The target is the VWFC domain of Bombyx mori hemocytin: VACRHQDNVYKVGEKWKSPTDVCETYECAADGDGKLQRLAAVQRCDRHCQPGWKYVPAEADSGQCCGKCE

The starting antibody Fv, numbered sequentially along each chain: VH: EVTLKESGPALVKPTQTLTLTCTFSGFSPSTSETEDGWIRQPPGKALEWLANITWEDKKHYNPSLKNRLTISKDTSKNQVVLTMTNMDPVDTATYYCAREPGFKQPVWGQGTMVTVSS VL: DIQMTQSPSSLSASVGDRVTITCLASEDIRRGLAWYQQKPGKAPKLLIYAARYLQSGVPSRFSGSGSGTDYTLTISSLQPEDFATYYCQQFFSVYDTFGGGTKVEIK

Structure prediction before any mutation:
Amino acid sequence: VACRHQDNVYKVGEKWKSPTDVCETYECAADGDGKLQRLAAVQRCDRHCQPGWKYVPAEADSGQCCGKCE
Amino acid sequence: EVTLKESGPALVKPTQTLTLTCTFSGFSPSTSETEDGWIRQPPGKALEWLANITWEDKKHYNPSLKNRLTISKDTSKNQVVLTMTNMDPVDTATYYCAREPGFKQPVWGQGTMVTVSS
Amino acid sequence: DIQMTQSPSSLSASVGDRVTITCLASEDIRRGLAWYQQKPGKAPKLLIYAARYLQSGVPSRFSGSGSGTDYTLTISSLQPEDFATYYCQQFFSVYDTFGGGTKVEIK
């Protein structure tokens, strides 16, 4: 009665990061029948900066999904 | 199990303010990590996102319309409310409330047609 | 904001055909993309979320793929009930944008 992903075990309601996509997180969920599913969500990023600041995207290998205002 | 229903006037005169209410059944928008908002579609045209509001009460607006839009939620009534000022005939559209994709129980309302005419 | 260019704007196809619809984002959206089907007079119906995950209750003939800026919806064998308009939506940015739509018509 747990979700399995890449040799790890997760309880219902547990969340974990995708090992291959820094913007994806997974959640172990039960449907109305009690069947377990791994649901995926994508982190959403606010790319708008205050005047005078520029959005700089995260580097591909930085481990961060969203960029920063600089 | 979660349903959304839009309510508001079907006819609005130019320059008036439109207020639309999205009522949730079967699930409270304030007790889940969800984001909910509004999209419109003029007859025969593409979908246009308007605004959303997060469970933490953060608000985001379509930049081309932001001076005209206000979104809020009333957790005691399970409602998300959109206000759009200075309506014009070009704003004639079907208005939908909907949950952002990627959250539990993604859902759209049936939509409500709003006509802006003298 | 992020512009979504959807193509083609319309297509004609026969039942049983393989149909492919493309959305191009103006910048990397990290698979934060959804696909919708809309029939006249109805609200859009979510088909695919996060570029590749099939929504519950959606037939397996629908699939999504892509990464970065290029994304594709595929219908492997078109059925009569699939004649509709399809939209992509990027939701990677907190400021969503939709593609212009693709109308799929019967040949």
């Amino acid at each position: 009665v747990a979700c399995r992903h890449q040799d790890n075990v997760y309880k219902v309601g547990e969340k974990w990061k995708s090992p291959t996509d820094v913007c994806e997180t997974y959640e172990c969920a039960a449907d109305g029948d009690g069947k377990l599913q791994r649901l995926a969500a994508v982190q959403r990023c606010d790319r708008h900066c205050q005047p005078g600041w520029k959005y700089v995207p995260a580097e591909a290998d930085s481990g961060q999904c969203c960029g920063k205002c600089e | 199990e979660v349903t959304l229903k839009e309510s508001g006037p079907a006819l609005v005169k130019p320059t008036q303010t439109l207020t639309l209410t999205c009522t949730f059944s079967g699930f409270s928008p304030s007790t889940s990590e969800t984001e909910d908002g509004w999209i419109r579609q003029p007859p025969g045209k593409a979908l246009e996102w308007l605004a959303n509001i997060t469970w933490e009460d953060k608000k985001h607006y379509n930049p081309s319309l932001k001076n005209r839009l206000t979104i809020s939620k009333d957790t005691s009534k399970n409602q998300v409310v959109l206000t759009m000022t200075n309506m014009d005939p070009v704003d004639t559209a079907t208005y939908y409330c909907a949950r952002e994709p990627g959250f539990k129980q993604p859902v759209w309302g049936q939509g409500t047609m709003v006509t802006v005419s003298s | 904001d992020i512009q979504m260019t959807q193509s083609p704007s319309s297509l004609s196809a026969s039942v049983g055909d393989r149909v492919t619809i493309t959305c191009l984002a103006s910048e990397d959206i990290r698979r934060g993309l959804a696909w919708y089907q809309q029939k006249p007079g109805k609200a859009p119906k979510l088909l695919i979320y996060a570029a590749r995950y099939l929504q519950s209750g959606v037939p397996s003939r629908f699939s999504g793929s892509g990464s970065g800026t290029d994304y594709t919806l595929t219908i492997s064998s078109l059925q009569p009930e699939d004649f509709a308009t399809y939209y992509c939506q990027q939701f990677f940015s907190v400021y969503d944008t939709f593609g212009g739509g693709t109308k799929v018509e019967i040949k």

The structures and binding effects below, however plausible, are computed rather than measured.

## Variant 1

The predicted effect of heavy Gly102 to Trp, light Arg31 to Lys and light Phe91 to Asp on binding is neutral, so the start remains the incumbent. In CDR-H3, tryptophan rests against target Ala41 and Gln43, where glycine offered little. However, the light chain gives up a salt bridge to target Asp21 and packing on target Val42, so gains and losses may cancel.

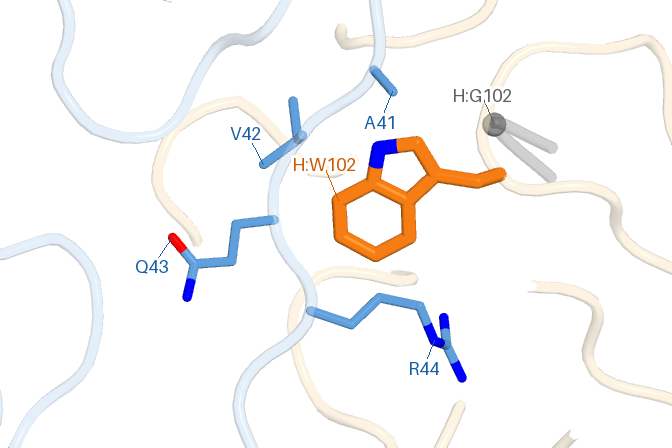
Heavy Gly102 to Trp near target Ala41 through Arg44, with the old binder overlaid on the new pose (old residue gray, new orange, target blue). These views use one predicted model apiece and draw its polar contacts as dashes; the discussion ignores those that don't recur across predictions.

## Variant 2

The heavy Asn52 to Tyr variant looks, in the model, like neither a better nor a worse binder than the incumbent, which stays. This CDR-H2 asparagine only grazes target Arg44, whereas tyrosine packs against it and makes a hydrogen bond. Heavy Glu35 stops packing on that arginine, perhaps offsetting the gain.

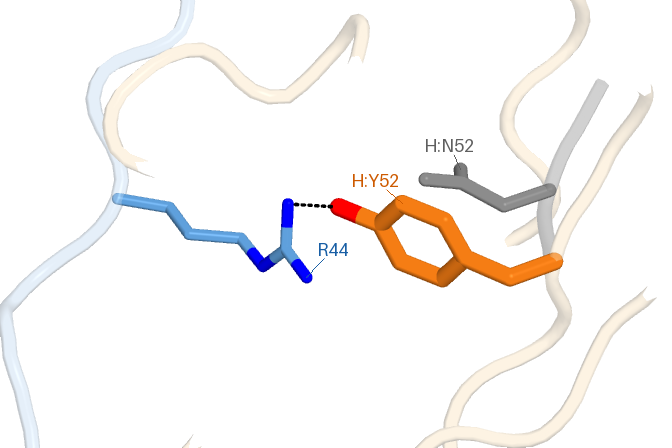
Heavy Asn52 to Tyr beside target Arg44.

## Variant 3

Light Tyr53 to Met with light Val94 to Gln is predicted to be unfavorable for binding, and is dropped. In CDR-L2, methionine still covers target Ala40 but lacks the hydroxyl to hydrogen-bond with target Glu24. In CDR-L3, glutamine keeps the backbone pairing with target Cys45 but loses valine's packing on target Arg44 and Cys45. Either loss could matter.

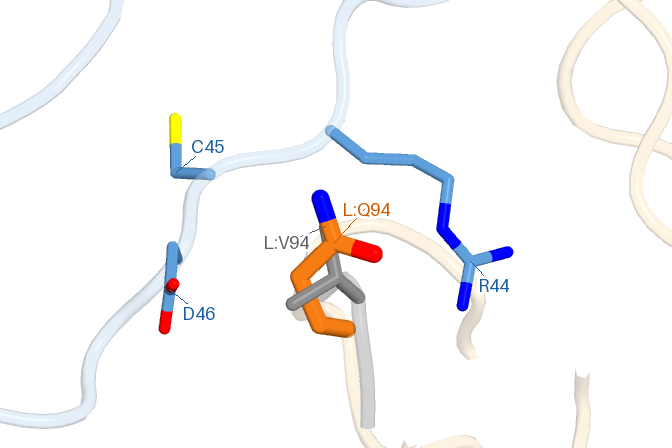
Light Val94 to Gln beside target Arg44, Cys45 and Asp46.

## Variant 4

Combining heavy Gly102 to Met, light Tyr49 to Leu and light Ala50 to Arg seems to diminish predicted affinity slightly, so the incumbent stands. Methionine reaches target Arg44, and the new arginine forms a salt bridge with target Glu24. Meanwhile light Arg52 and Tyr53 lose their bonds to that glutamate, suggesting competition for one partner. The framework leucine also fails to replace tyrosine's contact with target Ala40.

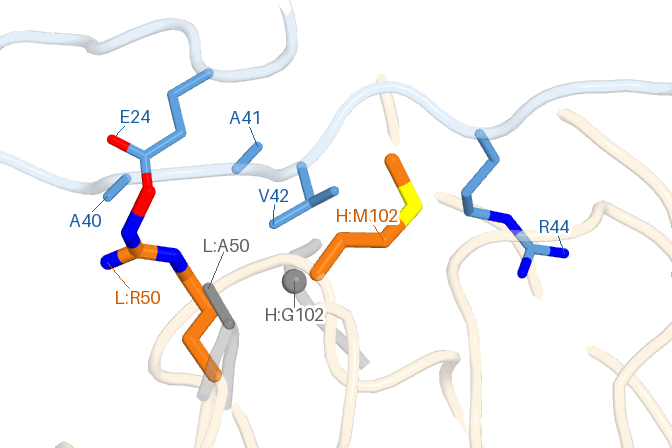
Light Ala50 to Arg and heavy Gly102 to Met near target Glu24, Ala40, Val42 and Arg44.

## Variant 5

According to the prediction, the light Ser93 to Asp variant binds slightly better than the incumbent, and replaces it. This CDR-L3 position keeps its backbone hydrogen bond with target Arg44 and adds packing and a salt bridge with target Arg47. Placing a carboxylate beside that arginine is the likely benefit.

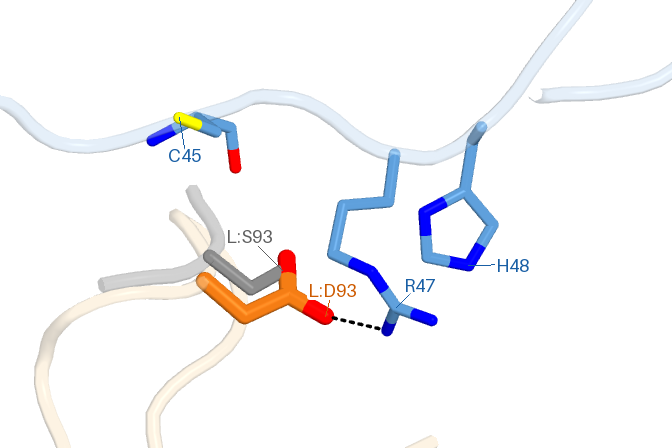
Light Ser93 to Asp beside target Cys45, Arg47 and His48.

## Variant 6

The computed effect of heavy Pro29 to Phe, heavy Glu100 to Gln and light Gly32 to Met on binding is detrimental, and none is kept. Neutral glutamine loses the CDR-H3 salt bridge to target Arg44, while heavy position 29 makes no lasting contact either way. Methionine adds CDR-L1 bulk against target Val42 and Arg44, which may be why the binder shifts on the target.

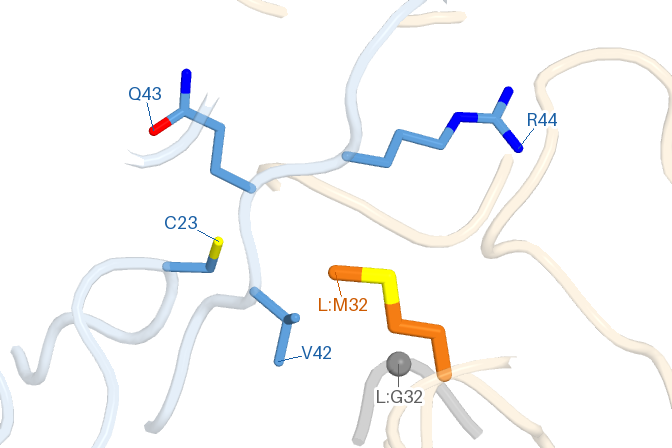
Light Gly32 to Met near target Val42 and Arg44.

## Variant 7

With light Tyr53 to Phe and light Phe92 to Gly, the modelled variant looks like a worse binder than the incumbent, and is set aside. Removing tyrosine's hydroxyl costs the hydrogen bond to target Glu24. Glycine preserves the backbone pairing with target Cys45 but has no side chain to pack there, and may loosen CDR-L3.

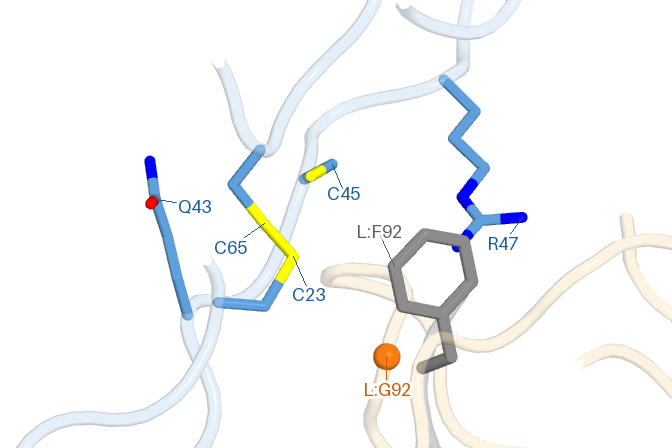
Light Phe92 to Gly near target Cys23, Cys45 and Cys65.

## Variant 8

Together, heavy Pro29 to Asn, light Asp93 to Glu and light Tyr95 to Leu are predicted to be neutral for binding, leaving the incumbent in place. The longer glutamate loses the salt bridge to target Arg47 and approaches negatively charged target Asp46. Leucine takes over tyrosine's packing on target His48, and heavy position 29 stays out of contact. New packing by light Phe92 on target Cys23 and Cys65 may compensate.

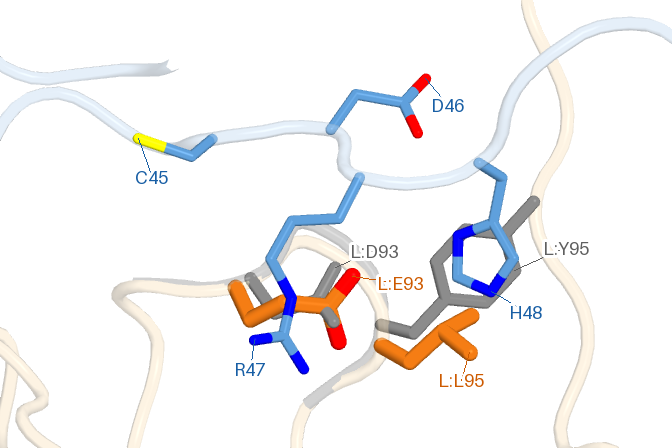
Light Asp93 to Glu and Tyr95 to Leu beside target Asp46, Arg47 and His48.

## Variant 9

Combining heavy Glu100 to Ile, light Arg30 to Tyr and light Tyr95 to Arg seems to enhance predicted affinity, and all three carry forward. In CDR-L1, tyrosine trades a hydrogen bond with the target Cys65 backbone for packing that extends from target Cys23 to Val22. Light Arg95 maintains contact with target His48.

Isoleucine gives up the salt bridge to target Arg44, but nearby heavy Phe103 now lies against target Lys15, Glu27 and Ala41. The broader packing may outweigh the lost polar bonds, though no single substitution can take the credit.

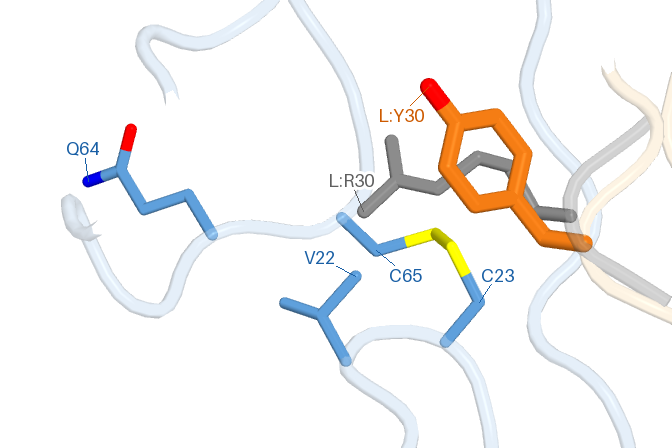
Light Arg30 to Tyr near target Val22, Cys23 and Cys65.

## Variant 10

The predicted effect of heavy Asn52 to Arg with light Val94 to Arg on binding is strongly detrimental, so both are discarded. Each puts positive charge beside target Arg44, making repulsion a likely cause. Light position 94 loses its backbone pairing with target Cys45, and light Phe91 and Asp96 lose their bonds to target Arg44.

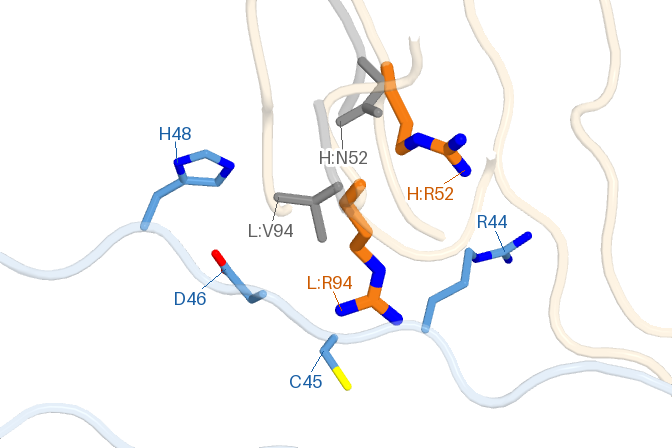
Light Val94 to Arg and heavy Asn52 to Arg around target Arg44, Cys45 and Asp46.

## Variant 11

The variant with light Arg52 to Ser and light Phe92 to Leu looks level with the incumbent in predicted binding, and is not adopted. Serine forfeits salt bridges to target Asp21 and Glu24, while leucine keeps only the backbone bond to target Cys45. New contacts from heavy Trp55 to target Arg44, and heavy His60 to target Asp46 and His48, may make up the difference.

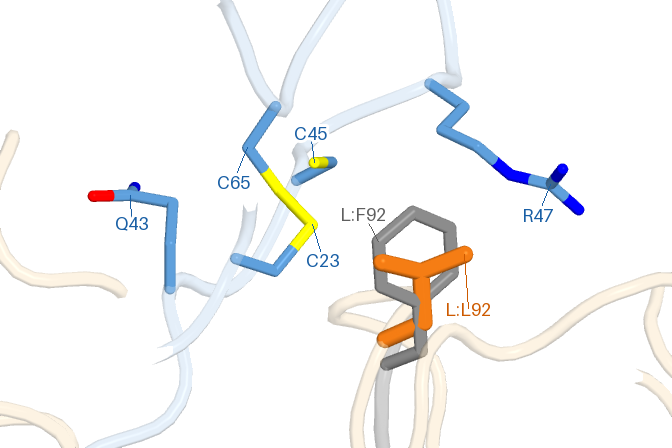
Light Phe92 to Leu near target Cys23, Cys45 and Cys65.

## Variant 12

Heavy Glu35 to Gln with light Arg95 to Ser is computed to be unfavorable for binding, and the incumbent holds. In CDR-H1, glutamine reduces a salt bridge with target Arg44 to a hydrogen bond. Serine appears too short to cover target His48 as arginine does. Both changes could contribute.

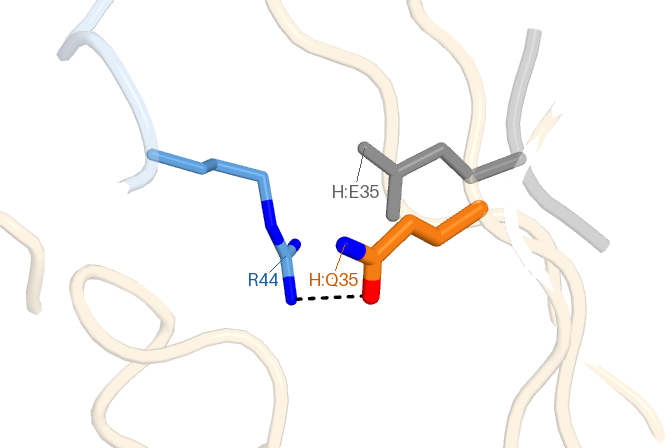
Heavy Glu35 to Gln beside target Arg44.

## Variant 13

According to the prediction, the variant with heavy Asp36 to Val and light Phe91 to Asn binds better, and becomes the incumbent. Heavy position 36 has no stable target contact before or after. In CDR-L3, asparagine keeps the backbone hydrogen bond with target Arg44 but loses the ring's packing on target Val42. The contacts do not explain this gain.

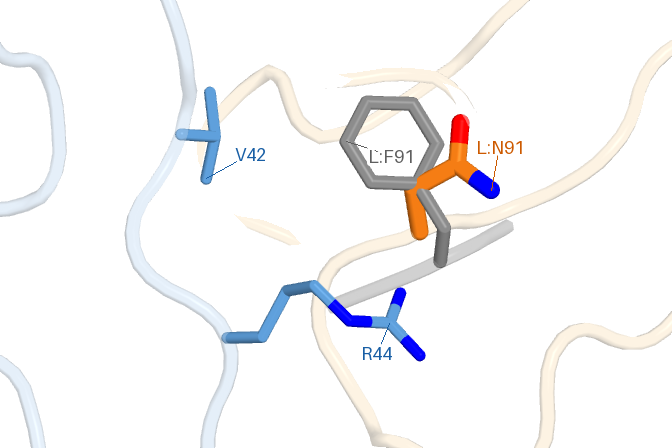
Light Phe91 to Asn beside target Val42 and Arg44.

## Variant 14

Light Arg31 to Lys with light Asn91 to Leu seems to leave predicted affinity intact, so the incumbent is retained. Lysine preserves the CDR-L1 salt bridge to target Asp21, and leucine keeps the backbone hydrogen bond with target Arg44. Both interactions survive, which probably accounts for the tie.

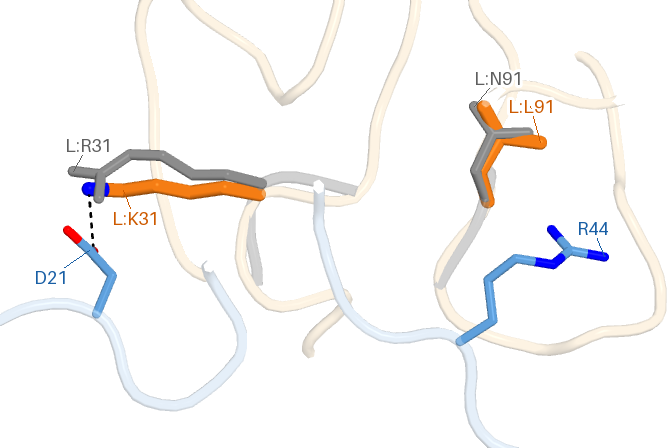
Light Arg31 to Lys and Asn91 to Leu near target Asp21 and Arg44.

## Variant 15

According to the prediction, the variant with light Glu27 to Tyr, Phe92 to Ile and Val94 to Glu binds far worse than the incumbent, and is rejected. Tyrosine removes a CDR-L1 salt bridge to target Arg47, while the new glutamate puts negative charge beside target Asp46. Isoleucine adds packing and a backbone hydrogen bond with target Arg47, apparently too little to offset the poorer charge matching.

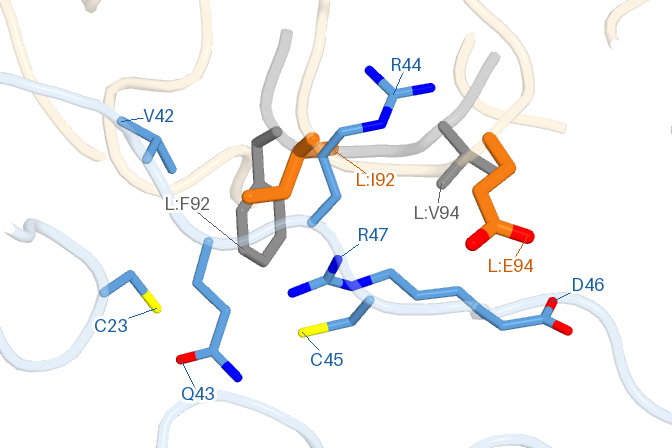
Light Phe92 to Ile and Val94 to Glu beside target Cys45, Asp46 and Arg47.

## What this target wants

Variant 13 is the overall best: VH: EVTLKESGPALVKPTQTLTLTCTFSGFSPSTSETEVGWIRQPPGKALEWLANITWEDKKHYNPSLKNRLTISKDTSKNQVVLTMTNMDPVDTATYYCARIPGFKQPVWGQGTMVTVSS VL: DIQMTQSPSSLSASVGDRVTITCLASEDIYRGLAWYQQKPGKAPKLLIYAARYLQSGVPSRFSGSGSGTDYTLTISSLQPEDFATYYCQQNFDVRDTFGGGTKVEIK

It carries heavy Asp36 to Val and Glu100 to Ile, plus light Arg30 to Tyr, Phe91 to Asn, Ser93 to Asp and Tyr95 to Arg. Its predicted binding is far better than the start's, with moderate confidence in the modelled interface.

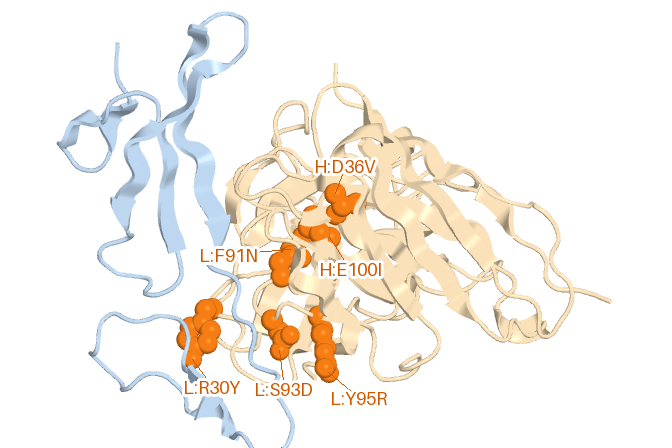
The final complex, with the target pale blue, the binder pale orange and side chains that differ from the start as orange spheres.

The predictions favor a CDR-L3 whose backbone pairs with target Cys45 through light positions 92 and 94. Compact, uncharged valine appears to suit light 94: every variant replacing it fares worse, although each has other substitutions too. Light 91 accepts varied side chains, and light 95 seems to need enough length to reach target His48.

Around that loop, the models favor complementary charges. Heavy Glu35 and light Asp96 meet target Arg44, light Glu27 and Asp93 meet target Arg47, and a basic residue at light 31 meets target Asp21. Only light Asp93 shows a benefit in isolation, and it is slight.

Aromatic rings supply much of the modelled packing, with heavy Phe103 across the target's strands, light Tyr30 on target Cys23, and light Tyr49 and Tyr53 on target Ala40. The predictions argue against losing light Tyr53's hydrogen bond to target Glu24 and, most strongly, against placing like charges beside target Arg44 or Asp46.